Designing a minibinder for a DUF4258 domain-containing protein

Our target is a DUF4258 domain-containing protein from Planctomycetota.

Target sequence: MQLFQKLKTLVFEERYVIGQHASERLEERGMMEWQAVVGLANGVLLKERLDAQPNPIIEVSQILEDGTRVKAVWSYLGNSGFAKLVTVHYFDEE

Starting binder: MKRYILKGVRNPYGIDMMLYDADELSKNKAVMVLVFPEDVTEEEAKEVAEKTLRERGIYNFEIFFA

Co-folded model of the target and the binder:
Amino acid sequence: MQLFQKLKTLVFEERYVIGQHASERLEERGMMEWQAVVGLANGVLLKERLDAQPNPIIEVSQILEDGTRVKAVWSYLGNSGFAKLVTVHYFDEE
Amino acid sequence: MKRYILKGVRNPYGIDMMLYDADELSKNKAVMVLVFPEDVTEEEAKEVAEKTLRERGIYNFEIFFA
Repeated sequence: MQLFQKLKTLVFEERYVIGQHASERLEERGMMEWQAVVGLANGVLLKERLDAQPNPIIEVSQILEDGTRVKAVWSYLGNSGFAKLVTVHYFDEE
Repeated sequence: MKRYILKGVRNPYGIDMMLYDADELSKNKAVMVLVFPEDVTEEEAKEVAEKTLRERGIYNFEIFFA
């Protein structure tokens, strides 16, 4: 839970980046990056992996503007104090 | 003159470039993070960081690679 709150705070403070892989996954469905960013605030935490390498991550269920559900993977870049959207997975992919 | 350190961290999808204020390195707090494909050159990364600093109103700076 505390990692989830930290990442939400960082994103609210605009201290985040969208990873290249996450951008590609969003483009595949015509989704804009801002949709994933704003969706974190109302997301449902699925898992925290504090021991993930190279950085700790959370997995969050988010709903995009068109109602599509995704599992977003966000990491905490402790060497920089930034959140990173690592990837998204679509629950409705077929 | 503001001095910055640019440091890259490789990951499976490319390189994350962190730009630090050289006077605050001990804080582990980047002023920006830039995401690049793995084949980015130092010159390309520096150009993007410079452009971003100028967009933020910072014009008198020097960037060093770590």

Every structure and binding effect we discuss is a computed prediction, not a measurement.

1. We begin with three swaps in the binder: Y13F, M18L and M32F. Y13, in a loop, rests against target H21. M18, on strand 2, grazes target N79 and S80, and M32, on strand 3, grazes target F82. In the prediction, the combination seems to hurt binding badly. No reliable binding position emerges, so we cannot say which swap is responsible.

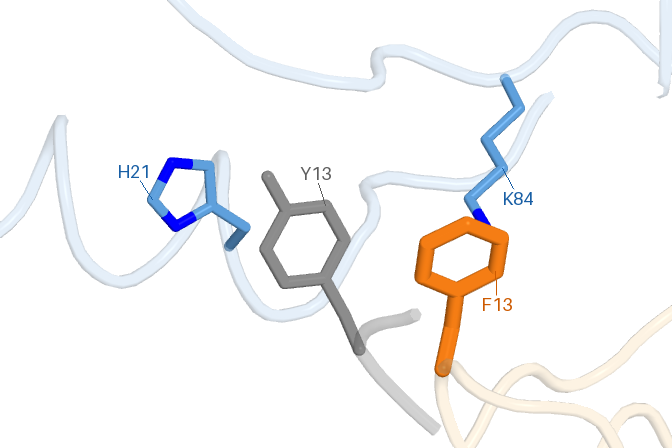
Y13F near target H21 and K84, with the old side chain gray, the new one orange and target residues blue. Dashes in these pictures mark polar contacts in a single prediction; the discussion ignores those that don't recur across predictions.

2. Again from the starting binder, we try Y13A, Y20F and V31N. Y13 leans on target H21, Y20 on strand 2 hydrogen-bonds to the backbone of target N79, and V31 on strand 3 brushes target F82. The predicted outcome is a greatly destabilized complex. The binder cannot be placed with confidence. Losing a ring, a hydroxyl or a nonpolar strand residue could each contribute.

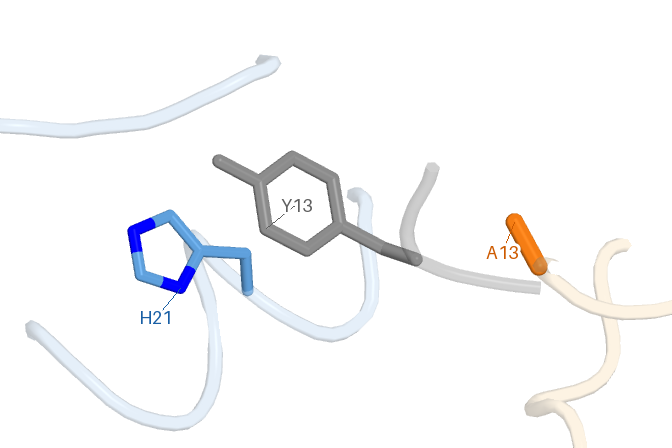
Y13A beside target H21.

3. This candidate pairs N28H with V35Q. Loop residue N28 skims the target from G78 to G81, while V35, on strand 3, sits against target V17, G19 and Q20. For binding, the pair is computed to be very harmful. There is no dependable complex to inspect. Perhaps the longer, polar glutamine fits poorly where valine sat, but the histidine may also matter.

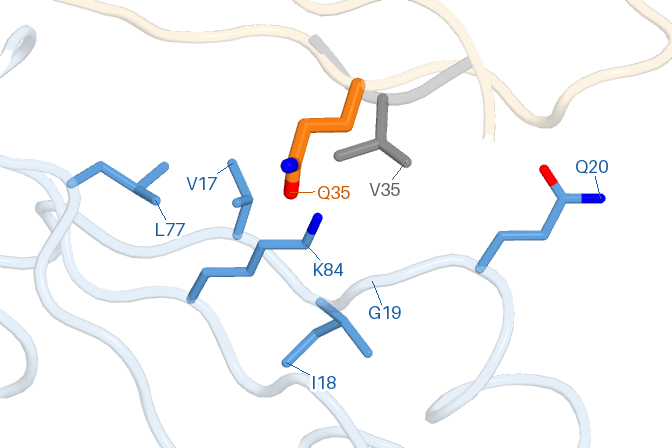
V35Q with target V17, I18, G19 and Q20.

4. Now take N28L alone, replacing the asparagine that lightly meets target G78 to G81. Relative to the best design so far, it is expected to be strongly detrimental to binding. The binder finds no convincing position, so contacts offer no explanation. We keep the starting sequence.

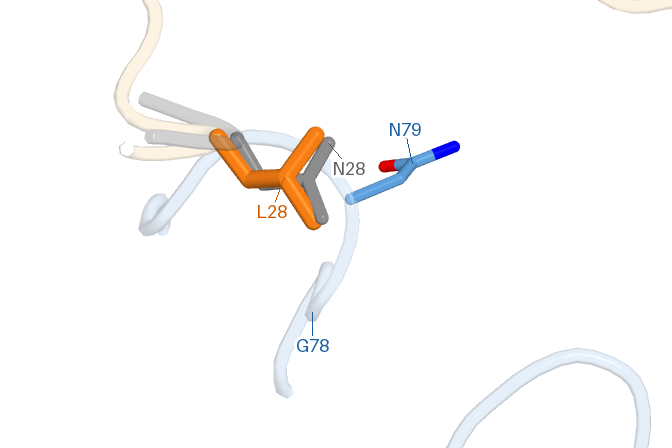
N28L near target G78 and N79.

5. We move to strand 1 with V9E and N11D. V9 only just reaches target N79, and N11 only just reaches target K84. When these swaps are introduced, the modelled complex is tighter. E9 hydrogen-bonds to target N55 and N79, and D11 forms a salt bridge with target K84. The carboxylates plausibly turn glancing contacts into useful polar ones, though we cannot divide the credit. This becomes the best design so far.

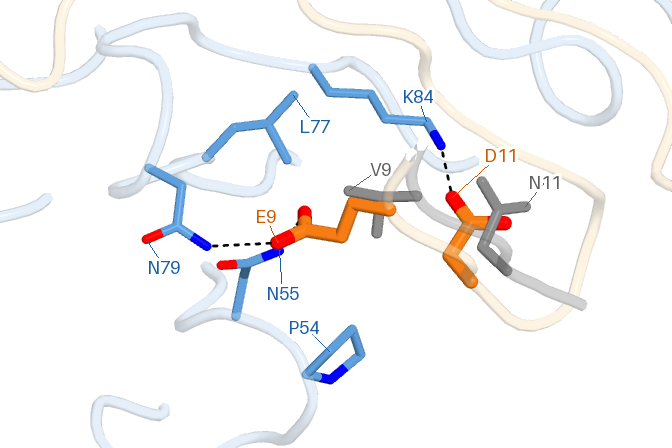
V9E and N11D with target P54, N55, L77, N79 and K84.

6. On that background we revisit N28L, with N28 still skimming target G78 to G81. The swap seems to hurt predicted binding. L28 grazes target R15, S80 and F82, and the binder shifts. Its E9, D11 and M18 gain packing against target L77, P54 and F82, respectively, but M18 leaves target S80, and E9 and Y20 lose their hydrogen bonds to target N79. The new packing may not repay those losses.

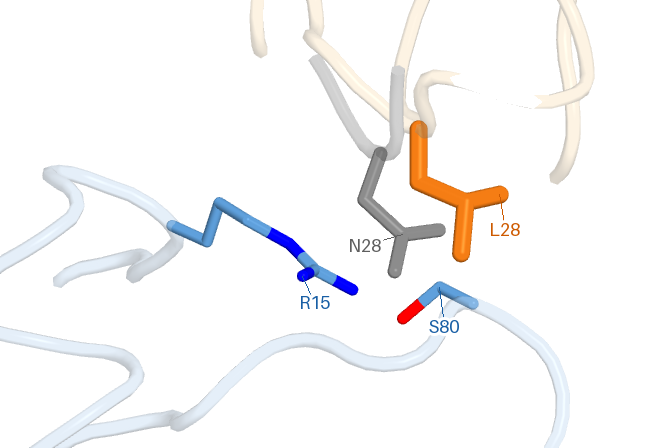
N28L near target R15 and S80.

7. Next, N28L comes with M18I. In the best design so far, M18 lies against target S80, and N28 has only faint contact with the loop around it. The computed outcome is a less stable complex. The binder shifts, putting its I18 against target V17 and F82 and its L28 against target R15. That looks like a reasonable home for isoleucine, but binder E9 and Y20 again lose hydrogen bonds to target N79, which may outweigh the gain.

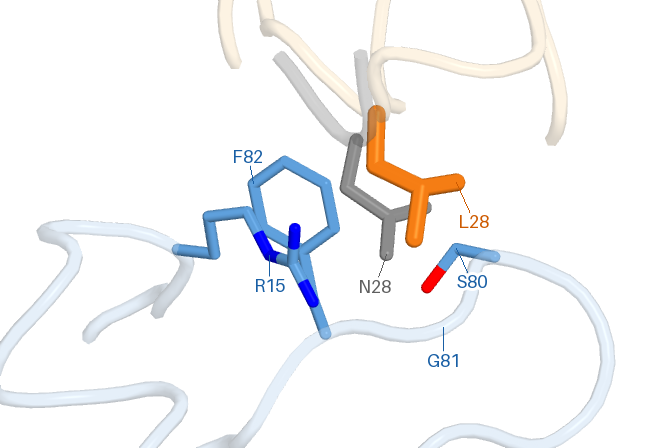
N28L with target R15, S80, G81 and F82.

8. Consider Y13F, K29I and M32F together. Y13 touches target H21 and V86, loop residue K29 lies against the similarly positive target R15, and M32 brushes target F82. For binding, this set is predicted to be very harmful. F13 and F32 keep the old contacts, while I29 leaves R15 and grazes target N79 and S80. Separating like charges ought to help, so the contacts do not explain the result well. The rigid ring at position 32 might disturb the binder's own packing.

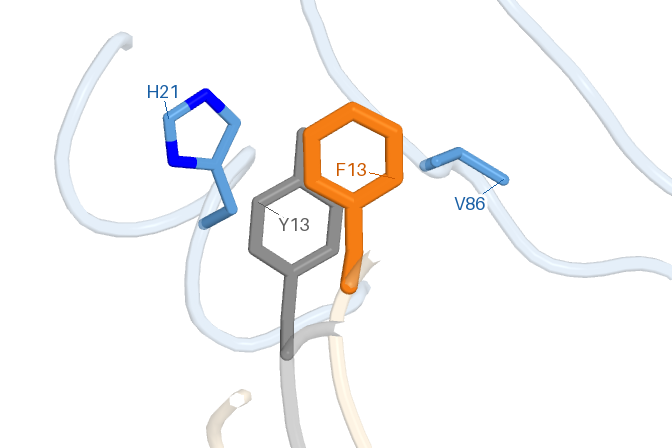
Y13F beside target H21 and V86.

9. This candidate combines Y13F with V35T. Y13 rests on target H21 and V86, and V35 on target V17 and G19. The pair is expected to be roughly neutral for binding. Both new residues preserve that packing. T35 also hydrogen-bonds to the backbone of target I18 and, through its own backbone, to target Q20. Those bonds may only repay the cost of taking polar groups out of water. We carry neither swap forward.

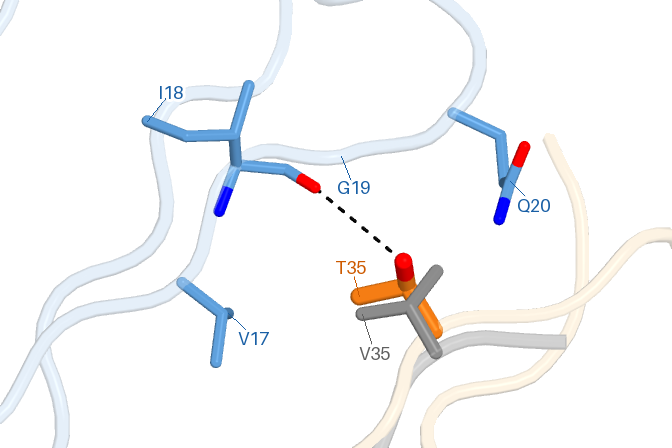
V35T with target V17, I18, G19 and Q20.

10. V33I lengthens a strand 3 side chain that sits against target V17 and F82. When it is introduced, the modelled complex is weaker. I33 keeps the same partners, but binder E9 loses its hydrogen bond to target N79, and binder M18 loses its packing on target S80. The extra bulk may be nudging other parts of the interface apart, so valine stays.

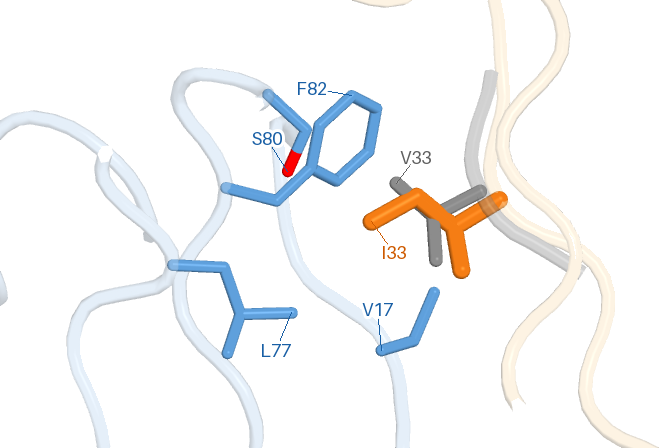
V33I with target V17, L77, S80 and F82.

11. Now we combine M18I, Y20F and N28L. M18 contacts target S80, Y20 hydrogen-bonds to the backbone of target N79, and N28 skims that same loop. In the prediction, the trio seems to help binding. The binder shifts: its I18 meets target V17 and F82, F20 meets target S80 and F82, and L28 meets target R15. Binder K7 and G8 gain hydrogen bonds to target N79, while E9 gives one up.

Notice that only Y20F separates this from candidate 7, so in this setting it makes the difference. A likely reading is that the shift leaves the tyrosine hydroxyl without its partner, whereas phenylalanine can pack without needing one. All three swaps join the best design so far.

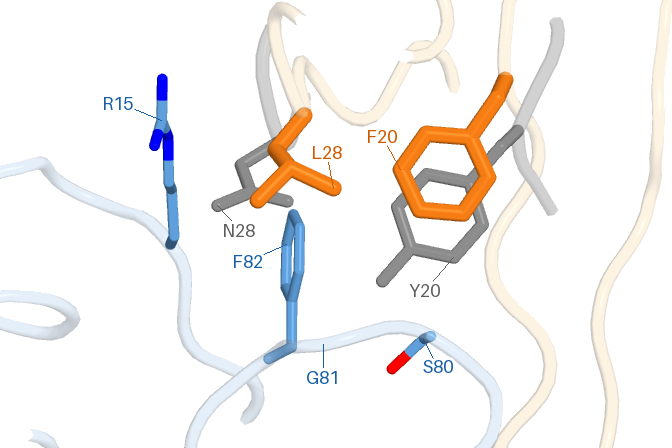
N28L and Y20F with target R15, S80, G81 and F82.

12. Here we test Y13F by itself, removing the hydroxyl from the ring that lies on target H21 and V86. The predicted outcome is a complex of about the same stability. F13 touches the same residues, suggesting that the ring supplies the contact and the hydroxyl adds little. We keep tyrosine.

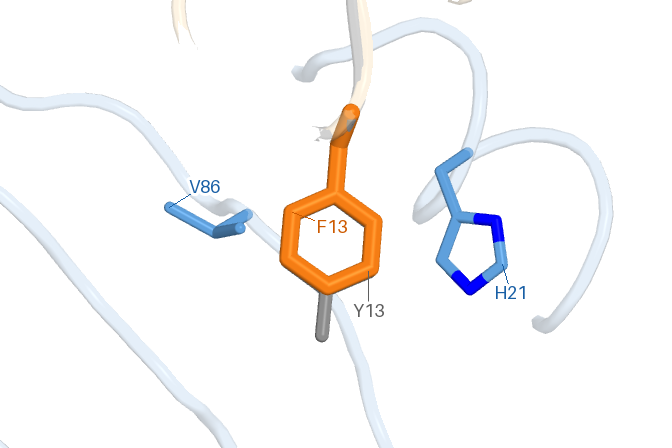
Y13F against target H21 and V86.

13. The next candidate carries D11N, F20V and L28P. D11 touches target P54 and pairs with target K84, F20 covers target S80 and F82, and L28 leans on target R15. For binding, the combination is computed to be very harmful. No trustworthy arrangement of the two proteins appears. Removing a charge, shrinking an aromatic side chain and constraining a loop with proline are all plausible causes.

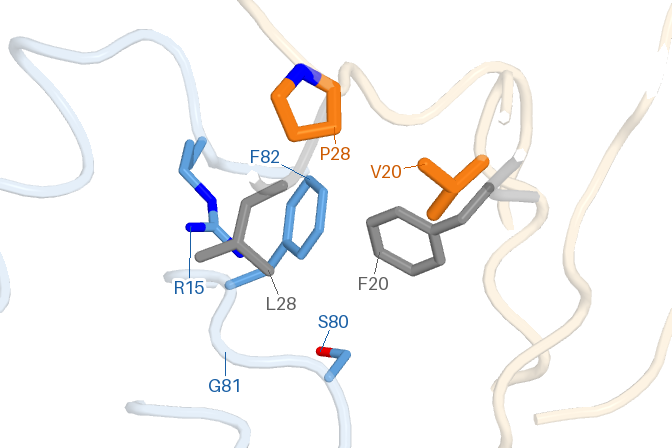
L28P and F20V with target R15, S80, G81 and F82.

14. We turn to E9V, Y13F and A66P. E9 hydrogen-bonds to target N55 and the N79 backbone, and lies against target L77 and N79. Y13 contacts target H21 and V86, and A66, at the binder's C terminus, contacts target N79. Relative to the best design so far, the set is expected to be detrimental to binding. V9 retains only L77, P66 scarcely reaches N79, and F13 packs as before. Since Y13F alone changes little, suspicion falls on the lost hydrogen bonds at position 9, the proline, or both.

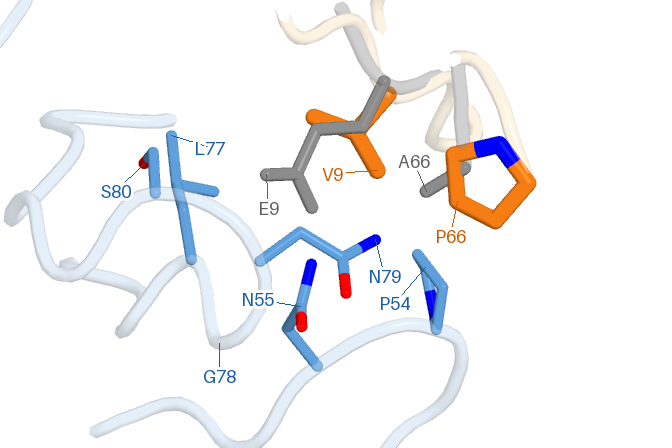
E9V and A66P near target N55, L77 and N79.

15. Now take K29I alone. In the best design so far, this loop lysine has no lasting contact with the target. When isoleucine is introduced, the predicted complex is tighter. I29 only brushes target R15, so direct contacts explain little. Removing a positive charge in that arginine's neighborhood may help, or the loop may settle differently. We carry K29I forward. Looking back, M32F becomes the main suspect in candidate 8, although the background there is different.

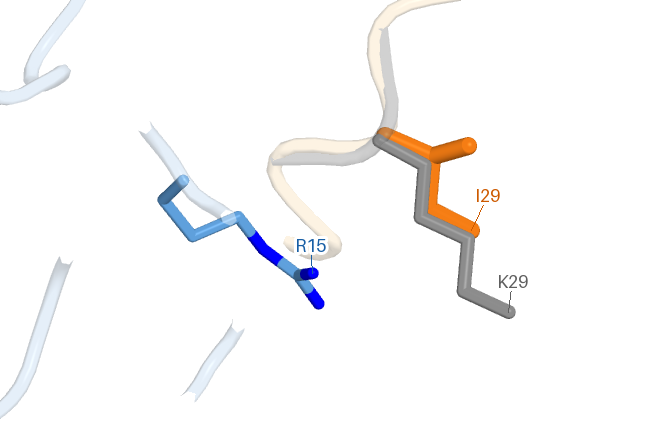
K29I near target R15.

16. D16E keeps the charge of a strand 2 residue and adds a methylene. D16 fits against target V17 and K84 and forms a salt bridge with that lysine. The swap seems to hurt predicted binding severely. E16 keeps the salt bridge and the packing on K84 but loses V17. The site may need the shorter reach of aspartate, though this modest contact change hardly explains so large an effect.

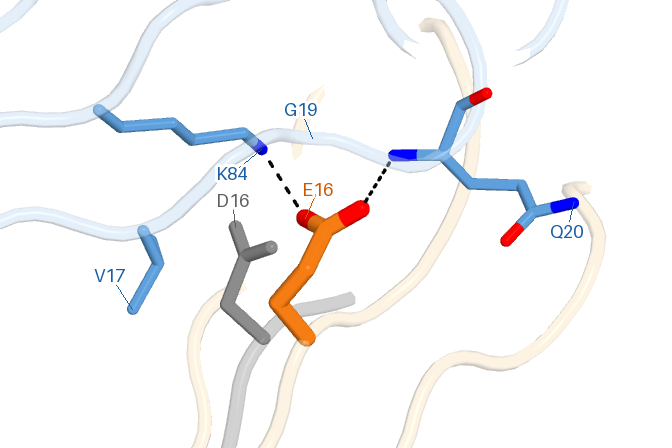
D16E with target V17, G19, Q20 and K84.

17. This candidate brings together E9S, I18Q and V35H. Binder E9 engages target N55, L77 and N79, binder I18 sits on target V17 and F82, and binder V35 touches target Q20. The computed outcome is a much less stable complex. The binder moves: S9 hydrogen-bonds to target K84, Q18 bonds to the backbone of the target's own I18, and H35 finds no consistent partner. Binder K7 and G8 lose their bonds to target N79. The new polar contacts apparently cannot replace the nonpolar packing and the hold on that loop.

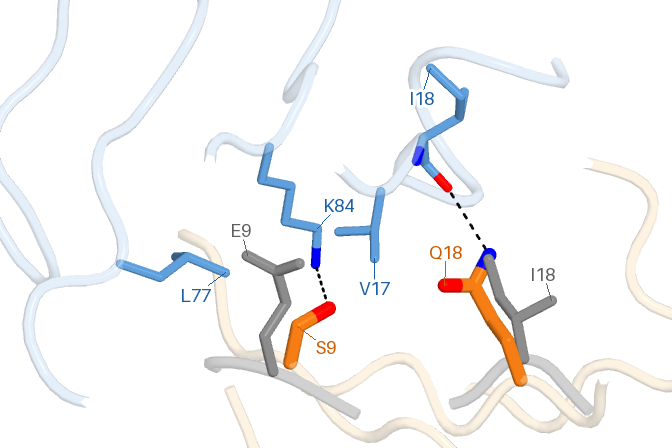
Binder swaps E9S and I18Q with target V17, I18, L77 and K84.

18. Now consider D11P, L28R and F65V. D11 contacts target P54 and forms a salt bridge with target K84. L28 lies against target R15 and F82, with its backbone bonded to R15, and F65, on strand 4, grazes target N79. For binding, these swaps are predicted to be very harmful. The binder has no well-defined position. Proline removes the salt bridge and may distort strand 1, while arginine may repel R15, but we cannot separate these effects from that of F65V.

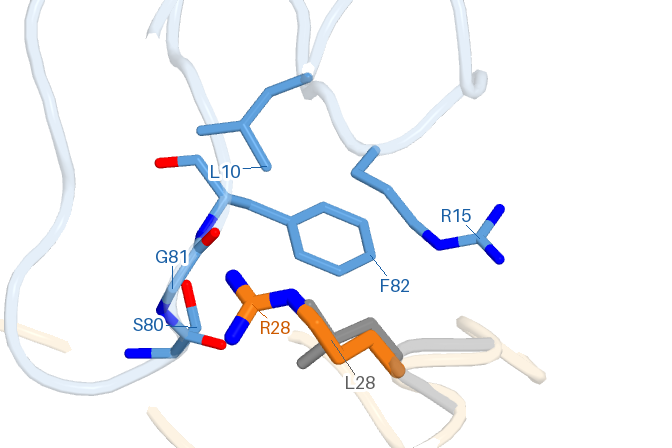
L28R near target R15, S80, G81 and F82.

The best design overall is candidate 15, carrying V9E, N11D, M18I, Y20F, N28L and K29I. Its predicted binding is far better than that of the starting binder, and its interface is modelled with confidence.

Final binder: MKRYILKGERDPYGIDMILFDADELSKLIAVMVLVFPEDVTEEEAKEVAEKTLRERGIYNFEIFFA

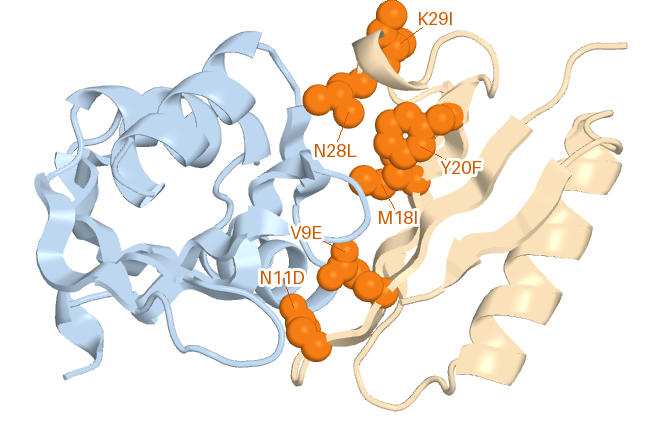
The whole final complex, with the target pale blue, the binder pale orange and side chains that differ from the start as orange spheres.

So what does this target want from a binder? The predictions favor acidic residues on strand 1, introduced here as a pair: glutamate at 9 for target N55 and N79, and aspartate at 11 for target K84. They also favor aspartate at 16, beside that same lysine. Binder K7, G8 and F64 add hydrogen bonds to target N79.

Across target R15, V17, S80 and F82, the predictions favor nonpolar binder residues: isoleucine at 18, phenylalanine at 20 and leucine at 28, taken together, with isoleucine at 29 nearby and a compact valine at 33. Binder position 13 accepts tyrosine or phenylalanine against target H21 and V86, and position 35 appears to accept valine or threonine.

The predictions argue against lengthening binder residues 16 or 33, and against leucine at 28 while tyrosine remains at 20. More tentatively, because these swaps come in groups, they discourage phenylalanine at 32, larger polar residues at 35, glutamine at 18 and proline at the interface.